The target is PrgE, a type III secretion system protein from Vagococcus; the sequence here may be just one domain. Its binding site spans several strands, their neighbouring loops and part of a helix, with lysines and arginines among hydrophobic side chains.

Target sequence: MQYTRPTGVRKSISKEFEVGNHQAMIKKVTRLPGDKKKKKDTFMIHLEGVHGESILSFLTFDTPFTNENLQYLLASIEDNGVAIPDMSFRYNRETYEFLYGKNVFINVAEGKYKGKKQNQVTGFITLKEYQQENF

Starting minibinder: SMLKKVAKELNELFDELDEANVKFRNKLEKIEDKVAEILKKHGVPEELSDKIEKRVRNMKRAGLTAFSDFMQEFENVISMVEEEIEKEEKQ

Co-folded model of the target and the binder:
């Protein structure tokens, strides 16, 4: 073996979220710009669970569901004790800077990615929804 | 002020990088699709195809994340200039 100095900080293998409702934190927001055609502007939201679980959630802009999905995301943040500022929430710097580090409630369900079983975030949920065990 | 012109030009460079980011996203997604087509074309067994496609998806996501991280640091640079502008306006 030739020596190569390790780079970065060692990371353990991330745990997976189980199916059900969870507390989580928005650890990072990756901006995926659209192409003004078929690809839409998207936030790829990195979520961390209380036991170090990791999962991605996608918030896509300019769709029929964007406003509702965003309202539930903001309601989840508000239910974690954060006042929601009077600002325009859209695909911009101010929105992702607000989202960074916020605590949320999420639902995780079994789904599929290209035919493979994979647990997926179905949505951000309110405290009332979080307190209701679903599945 | 001179710093306001600097901020304007830095924002123009940011816009140029954002355009490049869109092209990069499109290219990576196209490559991911082509890998899936190649695996299907040559009859690669499903178990191996699944592993390869998962790795390619992860590689795509890592590349997109790295580009976004660079863009976020560029915004931090712009913010440094904006803070200096605010200091000058308060004097």

Every structure and binding effect described here is a computational prediction, not a measurement. The binder meets the site with two helices, and each step makes substitutions in the running best and is compared with it.

## Step 1

Is the N21I, N26Y, E32Y, E75Q variant a stronger binder?

Prediction: No, it's far weaker, with no reliable pose. The original glutamates form salt bridges, E32 with target K114 and E75 with target R31. Losing those charges may matter, though the four substitutions can't be separated.

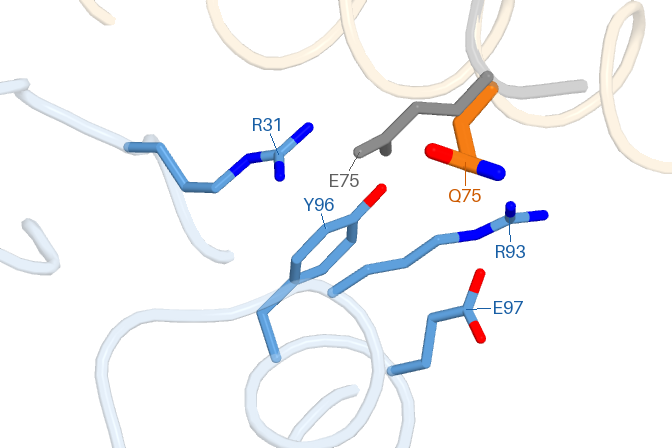
E75Q overlaid on the earlier pose, with the old side chain gray, the new one orange and target R31, R93 and Y96 blue. Here and below, any dashes link polar atoms that lie close in one sampled model; the description keeps to bonds found in a majority of the models.

## Step 2

Are N21G, D33N, S68D and Q72K predicted to strengthen or weaken binding?

Prediction: To weaken it greatly, leaving the binder's placement uncertain. Beforehand, N21 rests on target P33, while binder S68 and Q72 hydrogen-bond to the target's backbone. Glycine could loosen the first helix, but no single cause is isolated.

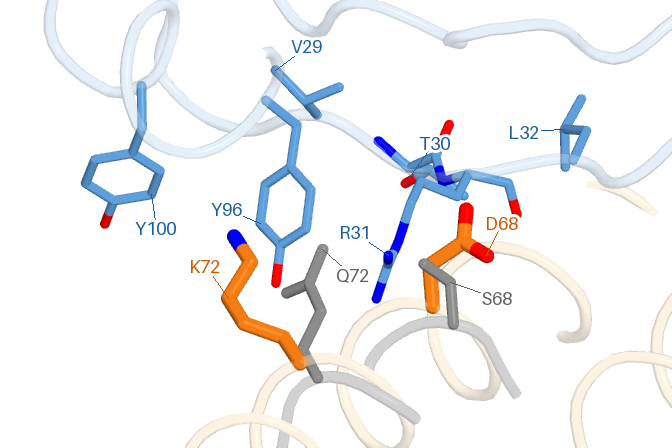
Q72K and S68D overlaid on the earlier pose, near target V29, R31 and Y96.

## Step 3

Would you expect R25N and Q72R to help this binder engage the target?

Prediction: No, they should severely hinder engagement; no convincing complex emerges. Binder R25 hydrogen-bonds to the backbone of target L32, P33 and K40, a reach asparagine probably lacks. Q72R also adds positive charge near target R31.

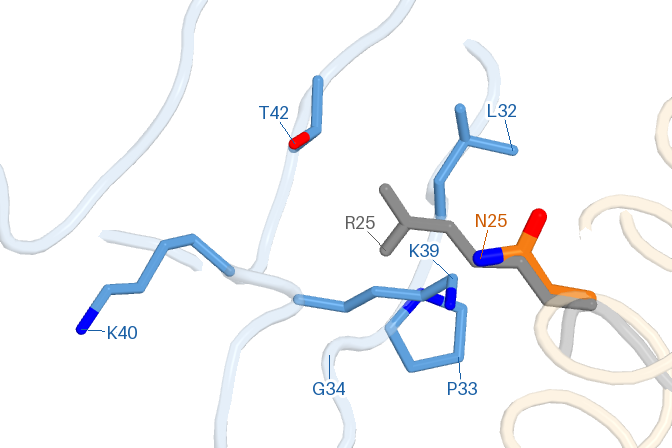
R25N overlaid on the earlier pose, near target L32, P33 and K40.

## Step 4

Does the E32W, Q72M variant bind more strongly?

Prediction: No, far more weakly, and its pose is unreliable. Binder E32 pairs with target K114, and binder Q72 hydrogen-bonds to the backbone of target V29. The hydrophobic replacements seem ill suited to these polar roles.

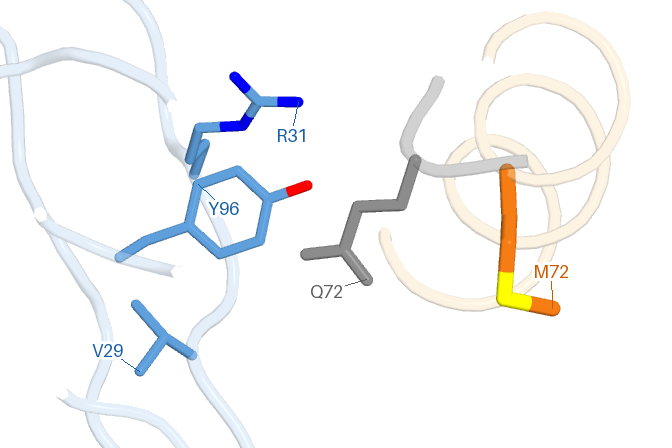
Q72M overlaid on the earlier pose, near target V29, R31 and Y96.

## Step 5

Is D50E predicted to strengthen or weaken binding?

Prediction: Neither; binding stays about the same. The longer acid loses the salt bridge to target K116, while binder T65 gains a hydrogen bond to target T30. The bridge may be dispensable, or its loss offset. The starting design remains the running best.

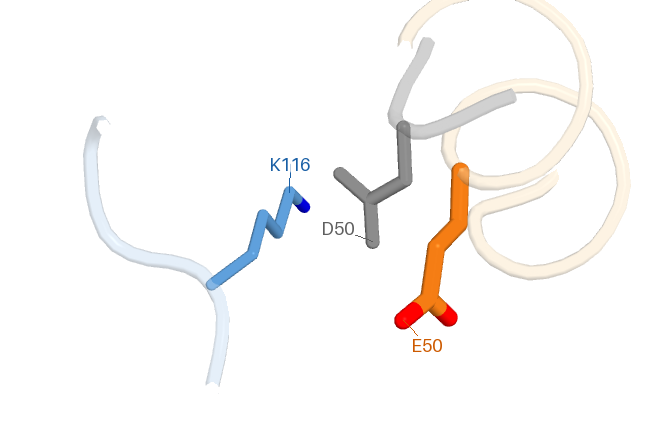
D50E beside target K116.

## Step 6

Should E32M, R61M, L64N and E75D help the binder engage?

Prediction: No, they should hinder it badly, with no dependable pose. E32M removes the charge facing target K114, L64N makes the partner of target L32 polar, and E75D shortens the acid reaching target R31. Any of these, or R61M beside target L56, could contribute.

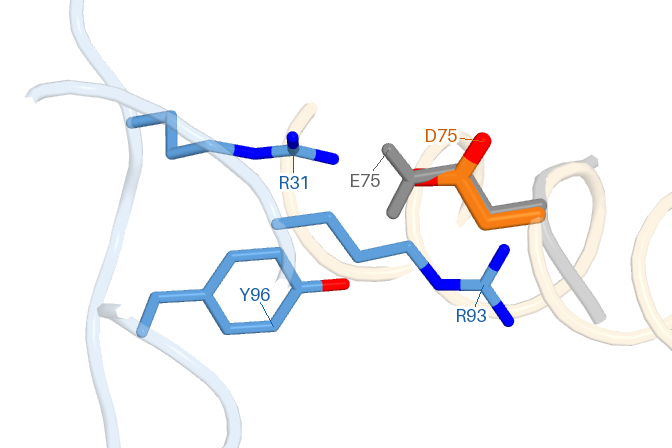
E75D overlaid on the earlier pose, near target R31, R93 and Y96.

## Step 7

Is the E29H, E75H variant a stronger binder?

Prediction: No, it's much weaker and can't be placed with confidence. The binder's E29 and E75 form salt bridges with target K39 and R31, respectively. Histidine, being mostly neutral, probably replaces neither.

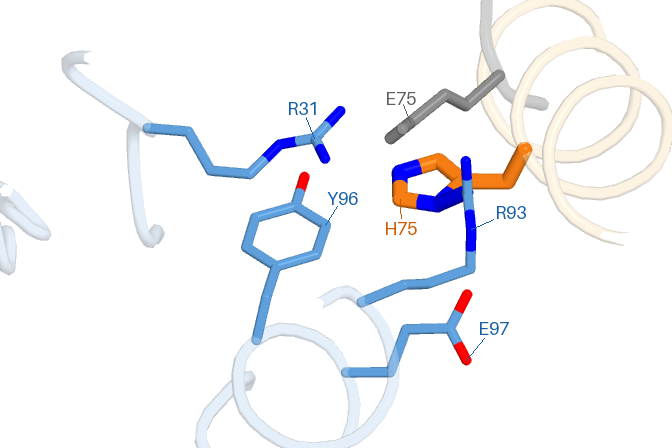
E75H near target R31, R93 and Y96.

## Step 8

Are D18E and Q72H predicted to strengthen or weaken binding?

Prediction: To strengthen it. The longer E18 settles against target P33, which aspartate only grazes. Binder H72 gives up the backbone hydrogen bond to target V29 but lies against target R31 and Y96, and binder T65 gains a hydrogen bond to target T30. Better packing at either position may explain the gain, and both substitutions carry forward.

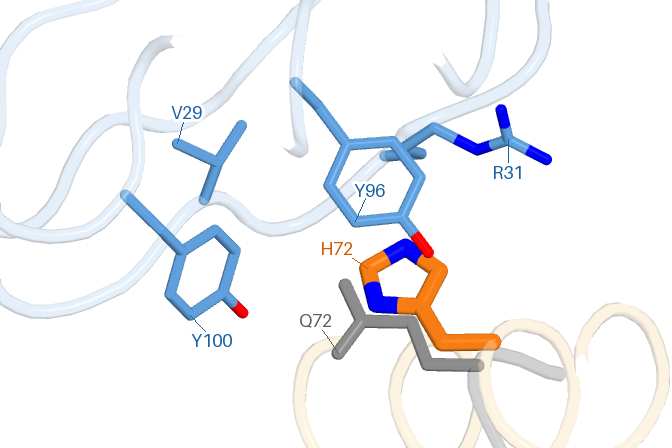
Q72H near target V29, R31 and Y96.

## Step 9

Would you expect S79D to help engagement?

Prediction: Yes, it should help. On the second helix, serine scarcely reaches target R93, whereas aspartate forms a salt bridge with it. Binder E75 also bridges to that arginine, in place of a backbone hydrogen bond. The charge pairing apparently outweighs a lost hydrogen bond between binder E32 and target Y113. S79D joins the running best.

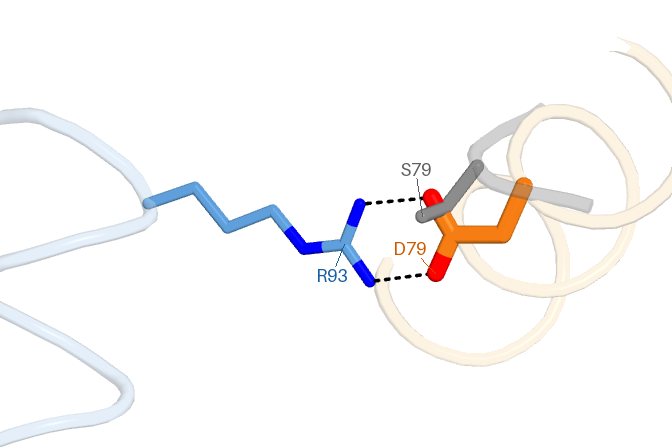
S79D beside target R93.

## Step 10

Does R61Y make a stronger binder?

Prediction: No, it binds about as well. Tyrosine keeps arginine's packing against target M44 and L56 and extends it to target F58. A ring suits this hydrophobic patch, so the contacts don't explain the lack of benefit. The running best is unchanged.

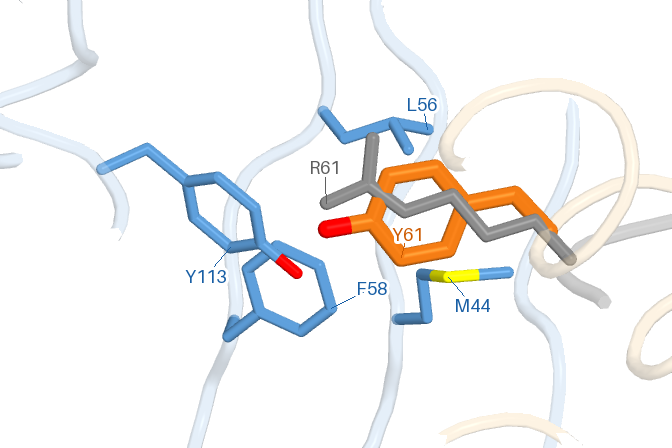
R61Y near target M44, L56 and F58.

## Step 11

Are R25V, D50W, R57F and N76Q expected to strengthen or weaken binding?

Prediction: Neither; it stays about level, and none is kept. Valine loses the packing against target L32 and K39, and glutamine the hydrogen bond to target R93. Tryptophan gives up a salt bridge but lies along target Y113 and K116, while phenylalanine meets target L56. Gains and losses may cancel.

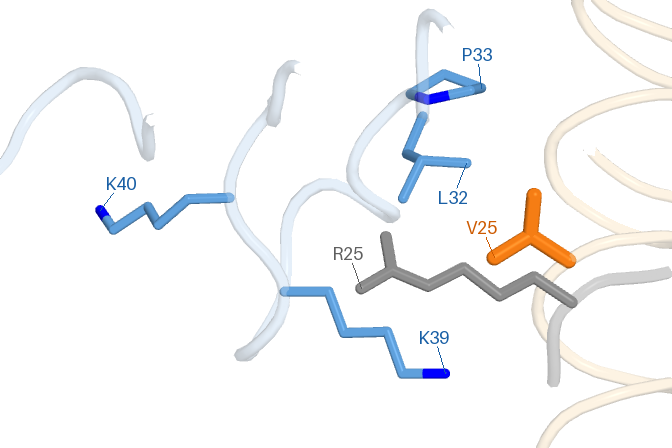
R25V near target L32, P33 and K39.

## Step 12

Should V22A, R25W, R61Y and H72K help the binder engage?

Prediction: Yes, they should help, and all carry forward. On the first helix, tryptophan covers target L32, P33 and K39, while the smaller alanine touches only target D35. Tyrosine again reaches target F58, and lysine hydrogen-bonds to target Y96. Binder N26 gains a hydrogen bond to target D35. Since R61Y alone changes little, a better fit against the target's loop is plausible, though unproven.

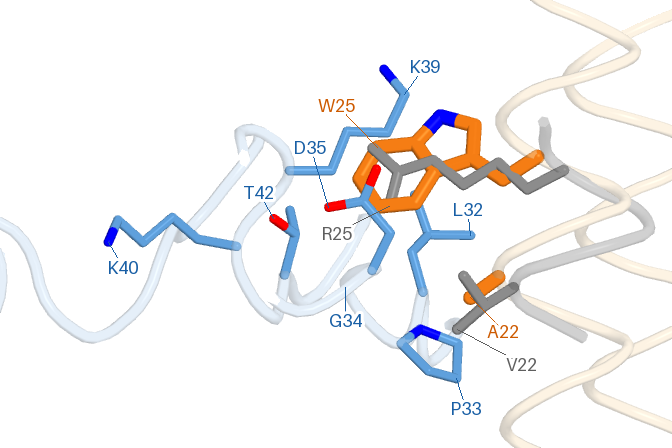
R25W and V22A near target L32, P33, D35 and K39.

## Step 13

Is the S68D variant a stronger binder?

Prediction: Yes, stronger, and it becomes the running best. Aspartate keeps serine's contact with target T30 and hydrogen bond to the backbone of target R31, then adds a salt bridge to that arginine, the likely source of the gain. The binder now has both D68 and K72, so the loss in step 2 probably reflects N21G, D33N or the different background.

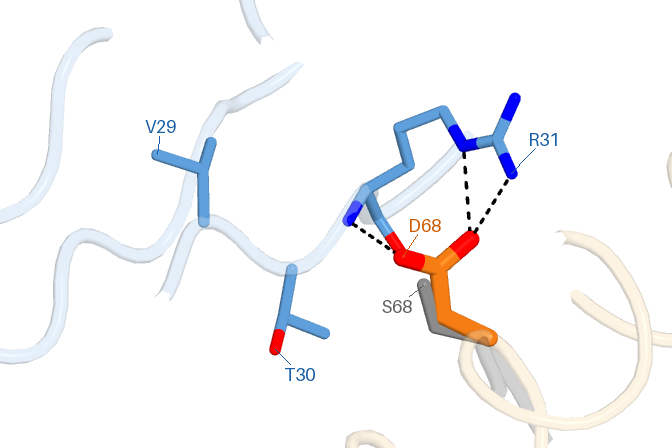
S68D near target V29, T30 and R31.

## Step 14

Are E29Y and E75I predicted to strengthen or weaken binding?

Prediction: To weaken it sharply, leaving no trustworthy pose. As in step 7, the acids paired with target K39 and R31 disappear together. Different replacements give the same result, suggesting that at least one of these glutamates is important.

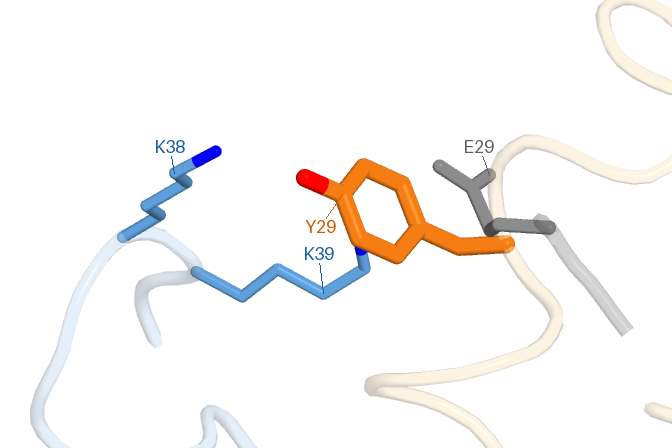
E29Y overlaid on the earlier pose, near target K38 and K39.

## Step 15

Would you expect T65Y to help engagement?

Prediction: No, it should hinder it. Threonine sits against target H46, whereas tyrosine spreads over target K28, T30 and M44. Binder D69 loses its salt bridge to target K28, so the bulky ring may disrupt a pairing worth more than its new contacts.

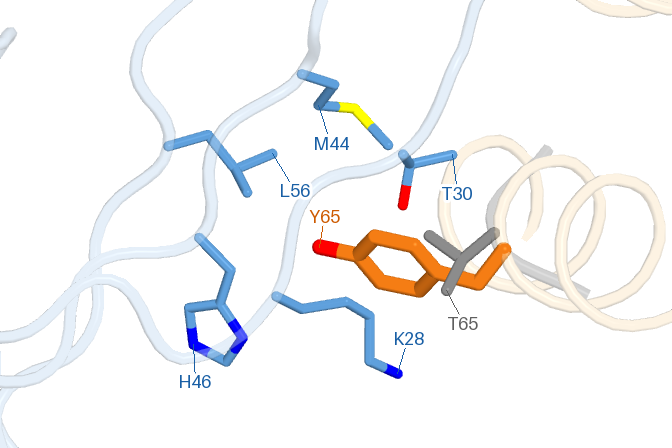
T65Y near target K28, T30, M44 and H46.

## Step 16

Is the A22V, W25R, D68S, K72Q variant a stronger binder?

Prediction: No, it's far weaker. Restoring these starting residues removes position 68's salt bridge to target R31 and position 72's hydrogen bond to target V29. Binder R25 also brings a positive charge close to target K39. Valine touches more of the loop, but apparently can't compensate.

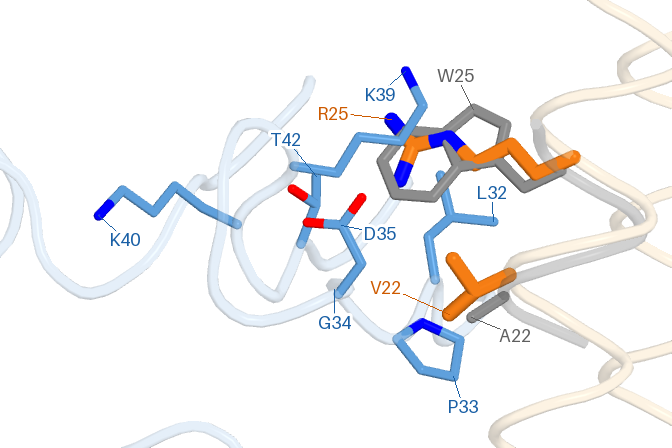
W25R and A22V near target L32, P33, D35 and K39.

## Step 17

Are F14L and E46A expected to strengthen or weaken binding?

Prediction: Neither; it stays about the same. Binder F14 only brushes target R31, leucine makes no lasting contact, and binder position 46 has none before or after. Both seem peripheral, and the running best stands.

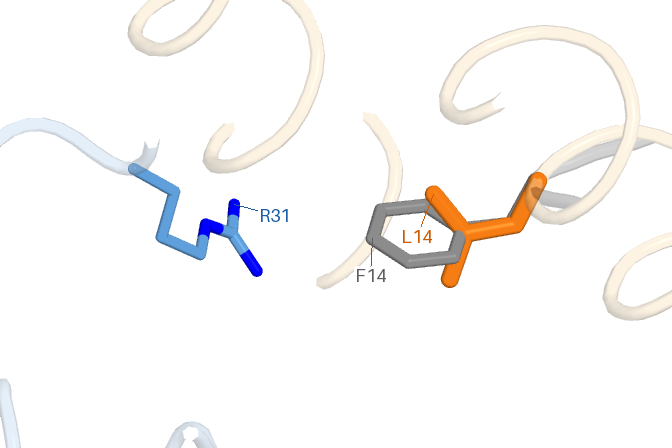
F14L near target R31.

## Step 18

Should Y61S and D69F help the binder engage?

Prediction: No, they should hinder it severely, and the pose becomes uncertain. Serine is probably too small to cover target M44, L56 and F58, and phenylalanine can't form a salt bridge with target K28. Either loss, or both, could be responsible.

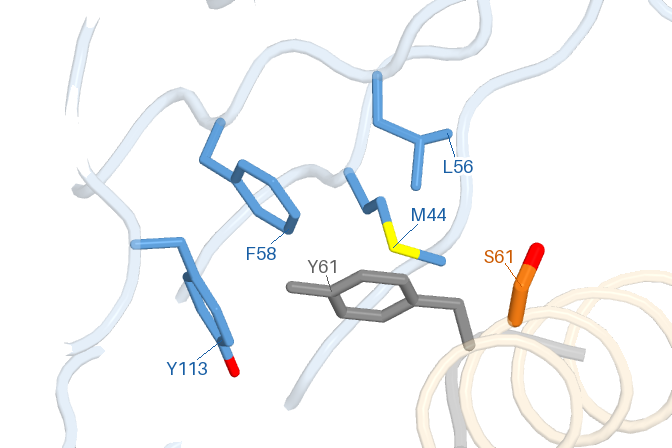
Y61S overlaid on the earlier pose, near target M44, L56 and F58.

## Step 19

Does the F14V variant bind more strongly?

Prediction: No, about as well, and it isn't kept. Valine loses the faint contact with target R31, and binder E75 stops packing against target R93. As in step 17, the phenylalanine appears to add little to the interface.

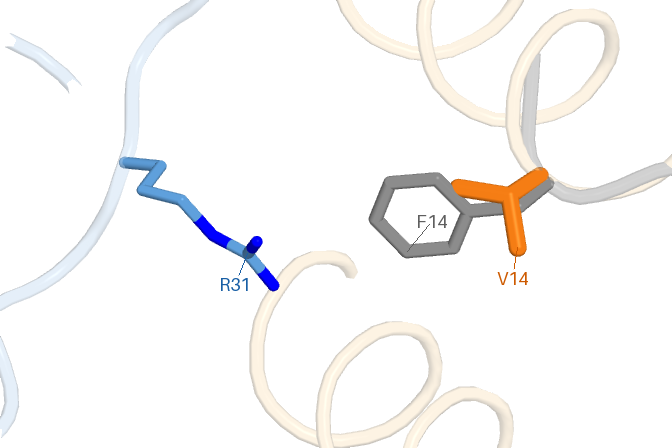
F14V near target R31.

## What the target wants

The overall best comes from step 13. It carries D18E, V22A, R25W, R61Y, S68D, Q72K and S79D, has a confidently modelled interface, and is predicted to bind far better than the starting design.

Final sequence: SMLKKVAKELNELFDELEEANAKFWNKLEKIEDKVAEILKKHGVPEELSDKIEKRVRNMKYAGLTAFDDFMKEFENVIDMVEEEIEKEEKQ

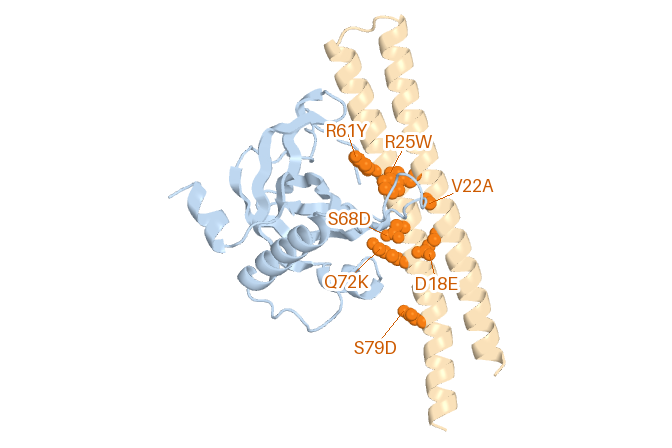
The whole final complex, with the target pale blue, the binder pale orange and side chains that differ from the start as orange spheres.

The predictions favor acids facing the target's basic residues. The clearest cases, each tested alone, are binder D68 against target R31 and binder D79 against target R93. They also favor keeping binder E29, E32, D69 and E75, paired with target K39, K114, K28 and R31. Every variant replacing one of these fares far worse, although each carries other substitutions too.

Between these charges, the favored design uses aromatic packing: binder W25, with a small A22 nearby, on target L32, P33 and K39, and binder Y61 on target M44, L56 and F58. Binder K72 supplies a hydrogen bond to the target's backbone. The support for these four residues is joint, not individual.

Binder positions 14, 46 and 50 appear to tolerate the changes tried. The predictions argue against stripping away the key acids, placing a bulky ring at binder position 65 and, more tentatively, replacing binder N21 or putting a positive charge beside target K39.